The target was a Fis-family bacterial regulatory protein from Propionibacteriaceae, or possibly one domain of it: MSNTPRQQAAAEVRAAIARSGANHQDVADALGISRRGLTRKLGGERPFTVDEFVKVAAITSTDAGSLLNAAYGISGEQVA

The starting binder was an antibody Fv, numbered sequentially along each chain: VH: QVQLQESGPGLVKPSETLSLTCSVSGASLSGRYSIWIRQPAGKGLEWIGRFHLLLPTVYNPSLRSRVTMSVDTSKNQFSLKLTSVTAADTAVYYCARTELIRGHGYTIVYWGQGTLVTVSS VL: DIQMTQSPATLSASVGDRVSITCRASQSVESWLAWYQQKPGKAPKLLIYKANNLQSGVPSRFSGSGSGSEFTLTISSLQPDDFAIYYCQQNDGTPKTFGQGTKVEIK

Predicted starting complex, target first:
């Protein structure tokens, strides 16, 4: 299967985390989920919520709008 | 140049509340963790907790019931309150800050000079 | 809590010596480990972050190695300015915990 929006979102979040140097426990704490729960979202098994995207943006000092655009192509081209 | 400076009373009576403020210059509080750490005389360092404007505050579980961190964004300051203090809370208190440039993650890079708080009658 | 154990507790060495300080974590912290130097009456100063990255402005005689649960800070040629207490800190779990410190004395 081609990349789903969820898998693209997971890839963009992984990239943001890597650029910032934030570790997974700090990200999990910020999202209010377990470390294992974060691993599942980062692998594309579970989606990130909009609230979780805002929190990832805060942790990684990334613009939230830019992160969402990168993850989903919010221009509306990808209706999911 | 980022600088942090602690302020507050140096002497606190037992059972009362210890209150400290950290003034941050050269950077906004946003985007980074603001941290309190303490060091009792001749002992090691103890992480108290971290604060972020947009994220949940995380406290050391050993202090969770007595500690609160807060912020005054208009003054670019963050604060610590520790309730019901005893002599065991006598320590040098440091405020600190993380840096994300160069992939530091949440490693503490900036430290205040420290302020001694003595708990004594 | 992740316990961090440093060894030795005190290290006496001569100027020019190569010295090493070991830090052991009670569980893996991957590479999320920092080393700090603290001189009397001063705040700690970051030396090494993420196990082996030298902080800007820190002399190149300092280096860090290790991953998982065992880490080493090495000073390749000890200088008089290196008299201090050294702490490791894990930055993987919550709370973030420090080692008990290693005092380096220069003879």
């Amino acid at each position: 299967m081609s990349n789903t929006p969820r898998q693209q979102a997971a890839a963009e979040v992984r990239a943001a985390i890597a650029r910032s140097g934030a570790n997974h426990q700090d990200v999990a704490d910020a999202l209010g989920i377990s470390r294992r729960g974060l691993t599942r979202k980062l692998g594309g098994e579970r989606p990130f919520t909009v609230d979780e995207f805002v929190k990832v943006a805060a942790i990684t000092s990334t613009d939230a709008g830019s992160l969402l655009n990168a993850a989903y192509g919010i221009s509306g081209e990808q209706v999911a | 140049q980022v600088q942090l400076q602690e302020s507050g009373p140096g002497l606190v009576k037992p059972s009362e509340t210890l209150s400290l403020t950290c003034s941050v210059s050269g950077a906004s509080l946003s985007g980074r963790y603001s941290i309190w750490i303490r060091q009792p005389a001749g002992k090691g360092l103890e992480w108290i907790g971290r604060f972020h404007l947009l994220l949940p505050t995380v406290y050391n579980p050993s202090l969770r019931s007595r500690v609160t961190m807060s912020v005054d964004t208009s003054k670019n300051q963050f604060s610590l309150k520790l309730t019901s203090v005893t002599a065991a809370d006598t320590a040098v208190y440091y405020c600190a800050r993380t840096e994300l440039i160069r992939g530091h993650g949440y490693t503490i890079v900036y430290w205040g000079q420290g302020t001694l708080v003595t708990v004594s009658s | 809590d992740i316990q961090m154990t440093q060894s030795p507790a005190t290290l006496s060495a001569s100027v020019g010596d190569r010295v090493s300080i070991t830090c052991r974590a009670s569980q893996s912290v991957e590479s999320w480990l920092a080393w700090y130097q603290q001189k009397p009456g001063k705040a700690p100063k970051l030396l090494i972050y993420k196990a082996n990255n030298l902080q800007s402005g820190v002399p190149s005689r300092f280096s860090g190695s290790g991953s998982g649960s065992e880490f080493t800070l090495t000073i390749s040629s000890l200088q008089p300015d290196d008299f201090a207490i050294y702490y490791c800190q894990q930055n993987d779990g919550t709370p973030k915990t420090f080692g008990q410190g290693t005092k380096v004395e220069i003879k």

The site combined helical surfaces with loops at target residues 21–23 and Ser61. Initially, heavy-chain Leu55 lay against the target's Ala30, Lys55, Ala58 and Ile59, while heavy-chain Arg50 and light-chain Lys96 formed salt bridges to its Asp26. All structures and binding outcomes here were computed, not measured.

## Design 1

With heavy-chain L55F/G105F/Y106R, the binder was predicted to underperform the starting baseline. No reliable pose emerged. Phenylalanine may have crowded Leu55's patch or the space beside target residues 20–22, and arginine put charge where Tyr106 had met the target's hydrophobic Ile59. No swap could be blamed individually.

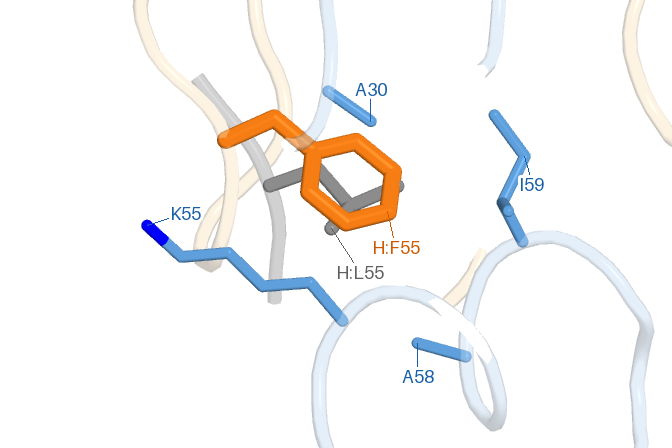
Heavy-chain L55F near target Ala30, Lys55, Ala58 and Ile59, with the old side chain gray, the new orange and target residues blue. Here and below, any dashes link polar atoms that lie close in one sampled model; the text follows the consensus of the predictions, so the two can differ.

## Design 2

Heavy-chain R102Q/Y106L with light-chain N52S greatly enhanced predicted affinity and became the baseline. In CDR-H3, Leu106 kept contact with target Asp26 and Ile59 but gave up tyrosine's Ala22 contact and hydrogen bond to the Ile59 backbone. Heavy-chain Tyr33 now reached Ile59, and Leu100 reached Ser61. Perhaps the smaller side chain let the loops settle closer, although the other swaps, both without stable contacts, may have contributed.

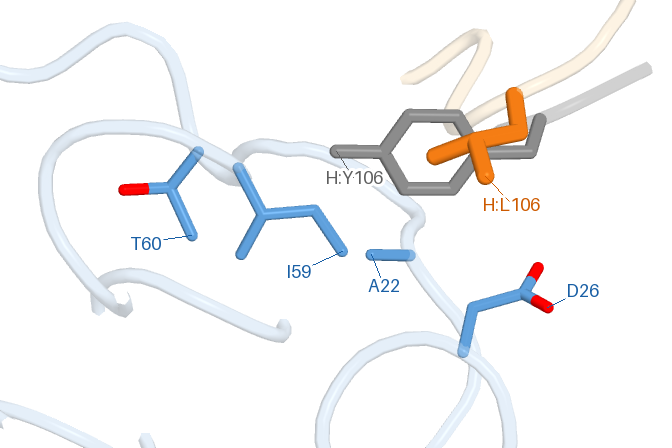
Heavy-chain Y106L with target Ala22, Asp26, Ile59 and Thr60.

## Design 3

The light-chain D92Q variant was modelled to bind about as strongly as the baseline. Here Asp92, in CDR-L3, only grazed target Asn23, Gln25 and Arg35, and glutamine still brushed the first two. The charge apparently contributed little.

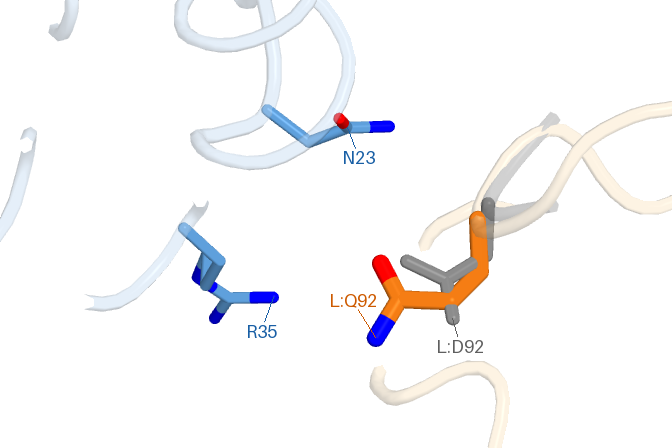
Light-chain D92Q with target Asn23 and Arg35.

## Design 4

Introducing light-chain E30D/D92Y/K96R left predicted binding about the same. Arg96 preserved the salt bridge to target Asp26, suggesting either positive side chain could serve. Tyr92 made a backbone hydrogen bond with Asn23, while the shorter Asp30 lost a faint Arg35 contact.

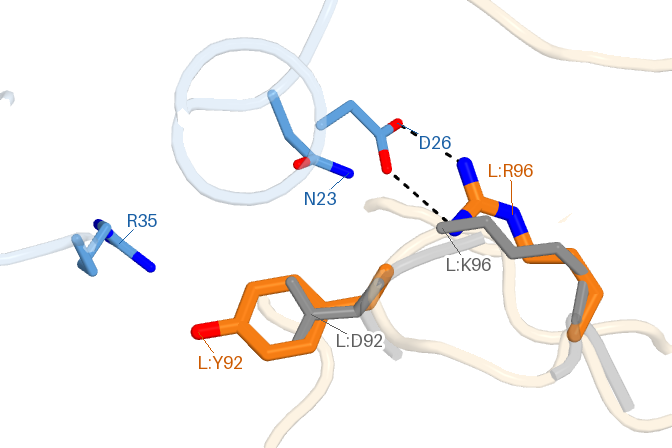
Light-chain D92Y/K96R with target Asn23, Asp26 and Arg35.

## Design 5

The light-chain D92G variant was expected to keep roughly the baseline's affinity. Even glycine skimmed target Asn23 and Gln25, so this position seemed to need no particular side chain. The baseline retained aspartate.

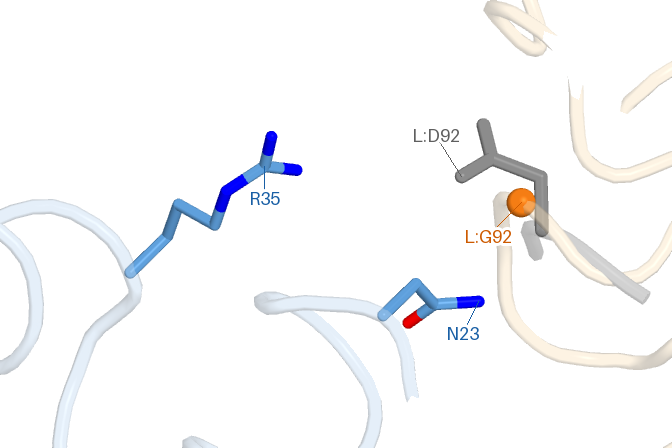
Light-chain D92G with target Asn23 and Arg35.

## Design 6

With heavy-chain V58Q, the predicted interaction benefited, and the swap was carried forward. Valine, in CDR-H2, had made no lasting contact. Glutamine rested against target Asp29 and hydrogen-bonded to it; its longer reach and amide donor plausibly explained the gain.

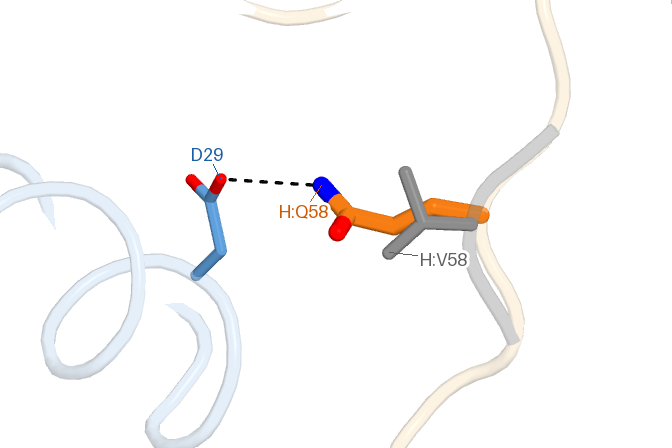
Heavy-chain V58Q with target Asp29.

## Design 7

Heavy-chain G31V/R32A with light-chain W32R fell far below the baseline in predicted binding. The complex could not be modelled reliably. The swaps added bulk near target Ala58, removed heavy-chain Arg32's hydrogen-bonding group from Ser61, and replaced the indole covering Gly21 and Asn23 with a flexible, charged side chain. Any could have hurt.

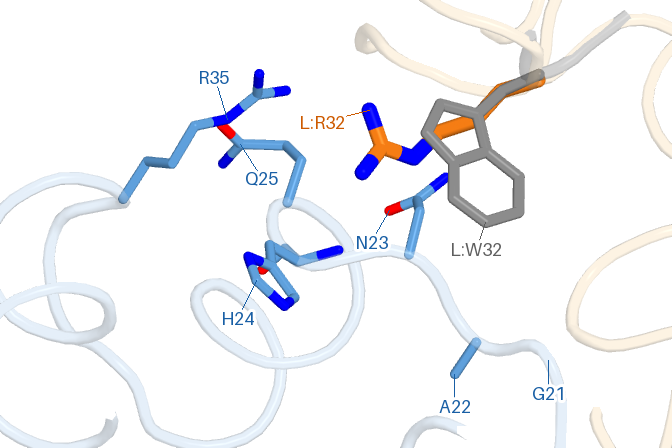
Light-chain W32R, laid onto the earlier design's pose, with target residues 21–25 and Arg35.

## Design 8

Heavy-chain L54V/Q58D/G103H was about neutral for predicted affinity. Valine drew back from target Ala58, and Asp58 traded the hydrogen bond to Asp29 for a close approach of like charges. His103, however, lay against Arg19 and hydrogen-bonded to its backbone. Either gains offset losses or none mattered much.

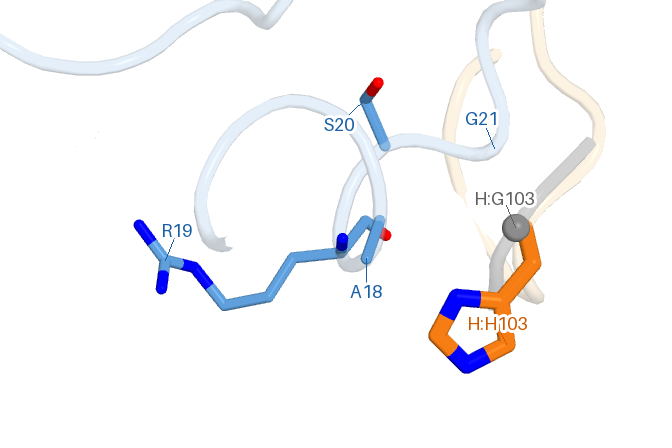
Heavy-chain G103H with target Ala18, Arg19, Ser20 and Gly21.

## Design 9

The heavy-chain Y33R/H104F/G105S variant was predicted to bind far less strongly than the baseline. Its placement was uncertain. Tyr33 had covered target Ile59, an unpromising partner for arginine. His104 had only brushed Ser20, but Gly105 had bonded to it backbone to backbone, and a side chain there might have obstructed that approach.

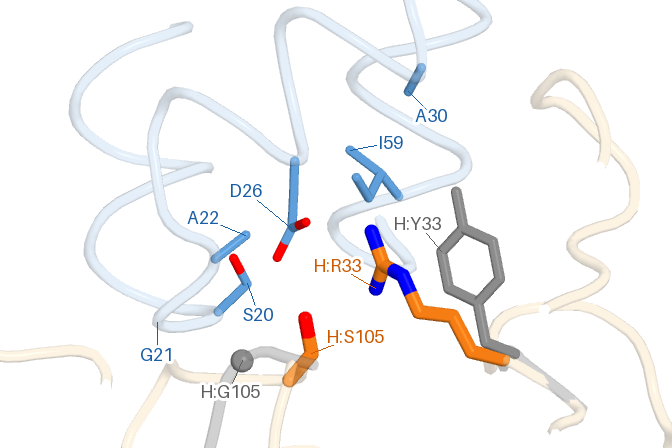
Heavy-chain Y33R/G105S, laid onto the earlier design's pose, with target Ser20, Gly21, Ala22, Asp26, Ala30 and Ile59.

## Design 10

When heavy-chain V109H was introduced, computed binding hardly changed. Neither residue engaged the target. Elsewhere, heavy-chain Gly103 gained backbone bonds to target Arg19 and Ser20, while heavy-chain His52 and Leu100 lost packing, with no evident net effect.

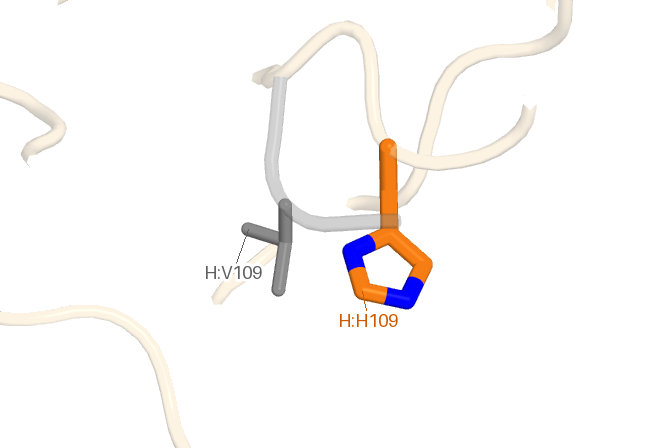
Heavy-chain V109H, with no target residue close enough to draw.

## Design 11

The variant with heavy-chain Y33W and light-chain E30Y/W32Q lost much of its predicted affinity. It had no dependable pose. The swaps enlarged the ring beside target Ile59, removed the acid then paired with Arg35, and took the indole from Gly21 and Asn23. As in designs 7 and 9, native aromatics had been replaced, though never alone.

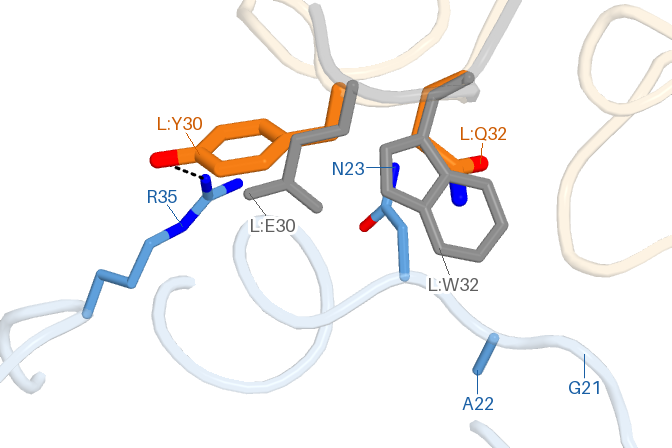
Light-chain E30Y/W32Q with target Gly21, Ala22, Asn23 and Arg35.

## Design 12

With heavy-chain T98E and light-chain N91R/D92Q, the modelled interaction improved, giving a new baseline. Glu98, like threonine, stayed off the target; Arg91 kept the backbone hydrogen bond with Asn23; and Gln92 gave up this baseline's salt bridge to Arg35. These contacts did not explain the gain. It may have come indirectly: heavy-chain Gly103 and His104 formed new backbone bonds along target Arg19–Ser20, although CDR-H2 lost some packing. Similar Gly103 bonds had not sufficed in design 10.

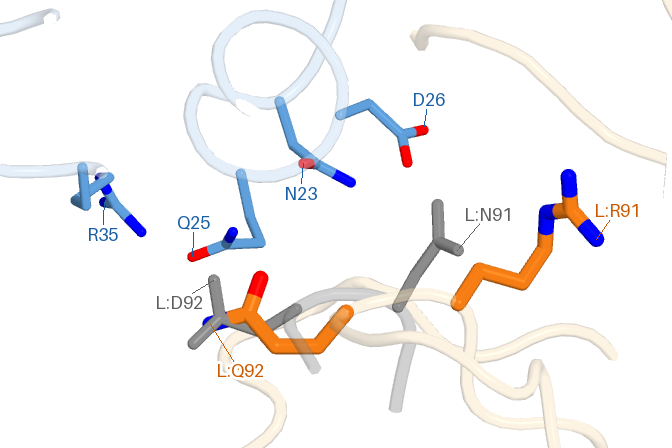
Light-chain N91R/D92Q with target Asn23, Gln25, Asp26 and Arg35.

## Design 13

With heavy-chain H104K, the binder was predicted to perform like the baseline. Lysine lost the backbone bond to target Ser20 and only skirted Ser20 and Gly21, while heavy-chain Leu54 regained Ala58. That bond alone seemed dispensable.

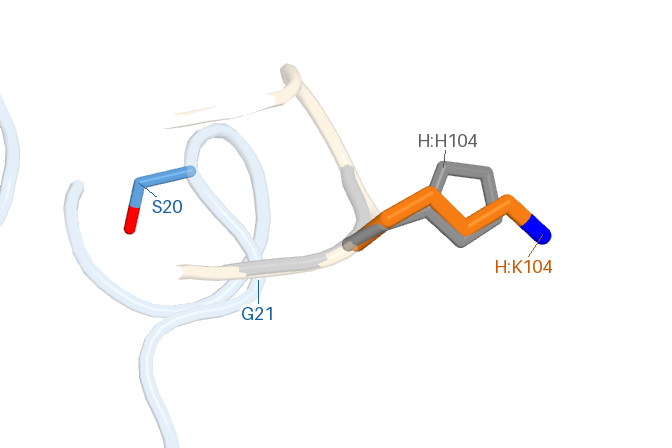
Heavy-chain H104K with target Ser20 and Gly21.

## Design 14

Heavy-chain R32Y/T107Q with light-chain G93S made little difference to expected affinity. All three positions were peripheral: Tyr32 dropped a slight contact with target Ser61, position 107 remained unengaged, and Ser93 just reached Gln25. Heavy-chain Tyr33 lost Ile59, perhaps offset by light-chain Trp32 regaining Ala22.

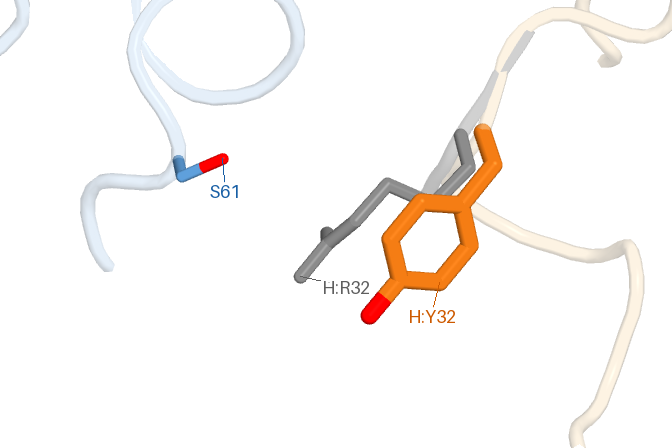
Heavy-chain R32Y with target Ser61.

## Design 15

The heavy-chain L100K variant was modelled to bind less strongly than the baseline. Lysine kept leucine's contacts with target Ser20 and Ser61 and added a hydrogen bond to the Thr60 backbone, but heavy-chain Leu106 came away from Ile59. The new bond probably could not repay that lost packing and the cost of desolvating a charge.

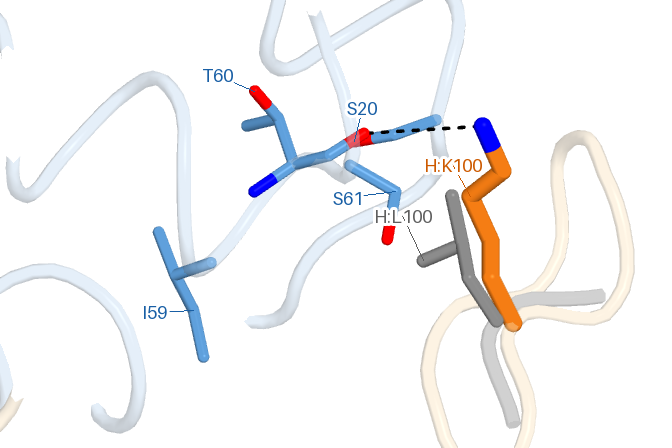
Heavy-chain L100K with target Ser20, Ile59, Thr60 and Ser61.

## What this target favored

Design 12 was the best overall, with a confidently modelled interface and far better predicted binding than the start. It carried heavy-chain V58Q/T98E/R102Q/Y106L and light-chain N52S/N91R/D92Q.

Its sequence was: VH: QVQLQESGPGLVKPSETLSLTCSVSGASLSGRYSIWIRQPAGKGLEWIGRFHLLLPTQYNPSLRSRVTMSVDTSKNQFSLKLTSVTAADTAVYYCAREELIQGHGLTIVYWGQGTLVTVSS VL: DIQMTQSPATLSASVGDRVSITCRASQSVESWLAWYQQKPGKAPKLLIYKASNLQSGVPSRFSGSGSGSEFTLTISSLQPDDFAIYYCQQRQGTPKTFGQGTKVEIK

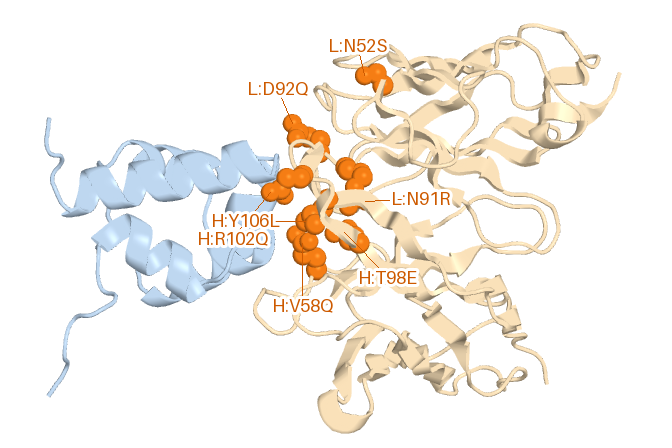
The final complex, target pale blue and binder pale orange, with side chains differing from the start as orange spheres.

The predictions favored hydrophobic cover around target Ile59 from heavy-chain Tyr33, Leu55 and Leu106, with Leu100 nearby. Target Asp26 was met by positive charges, heavy-chain Arg50 and light-chain Lys96 (or arginine), and Asp29 by the hydrogen-bond donor heavy-chain Gln58. Heavy-chain residues 103–105 laid their backbone along target residues 19–21, while light-chain Trp32 and Arg91 held Asn23. Light-chain position 92 was permissive, and a salt bridge to Arg35 appeared optional.

The clearest thing to avoid was lysine at heavy-chain position 100. Replacing light-chain Trp32 or heavy-chain Tyr33 or Gly105, enlarging heavy-chain Leu55, and putting charge beside target Ile59 also looked unfavorable, though only on the evidence of combined swaps.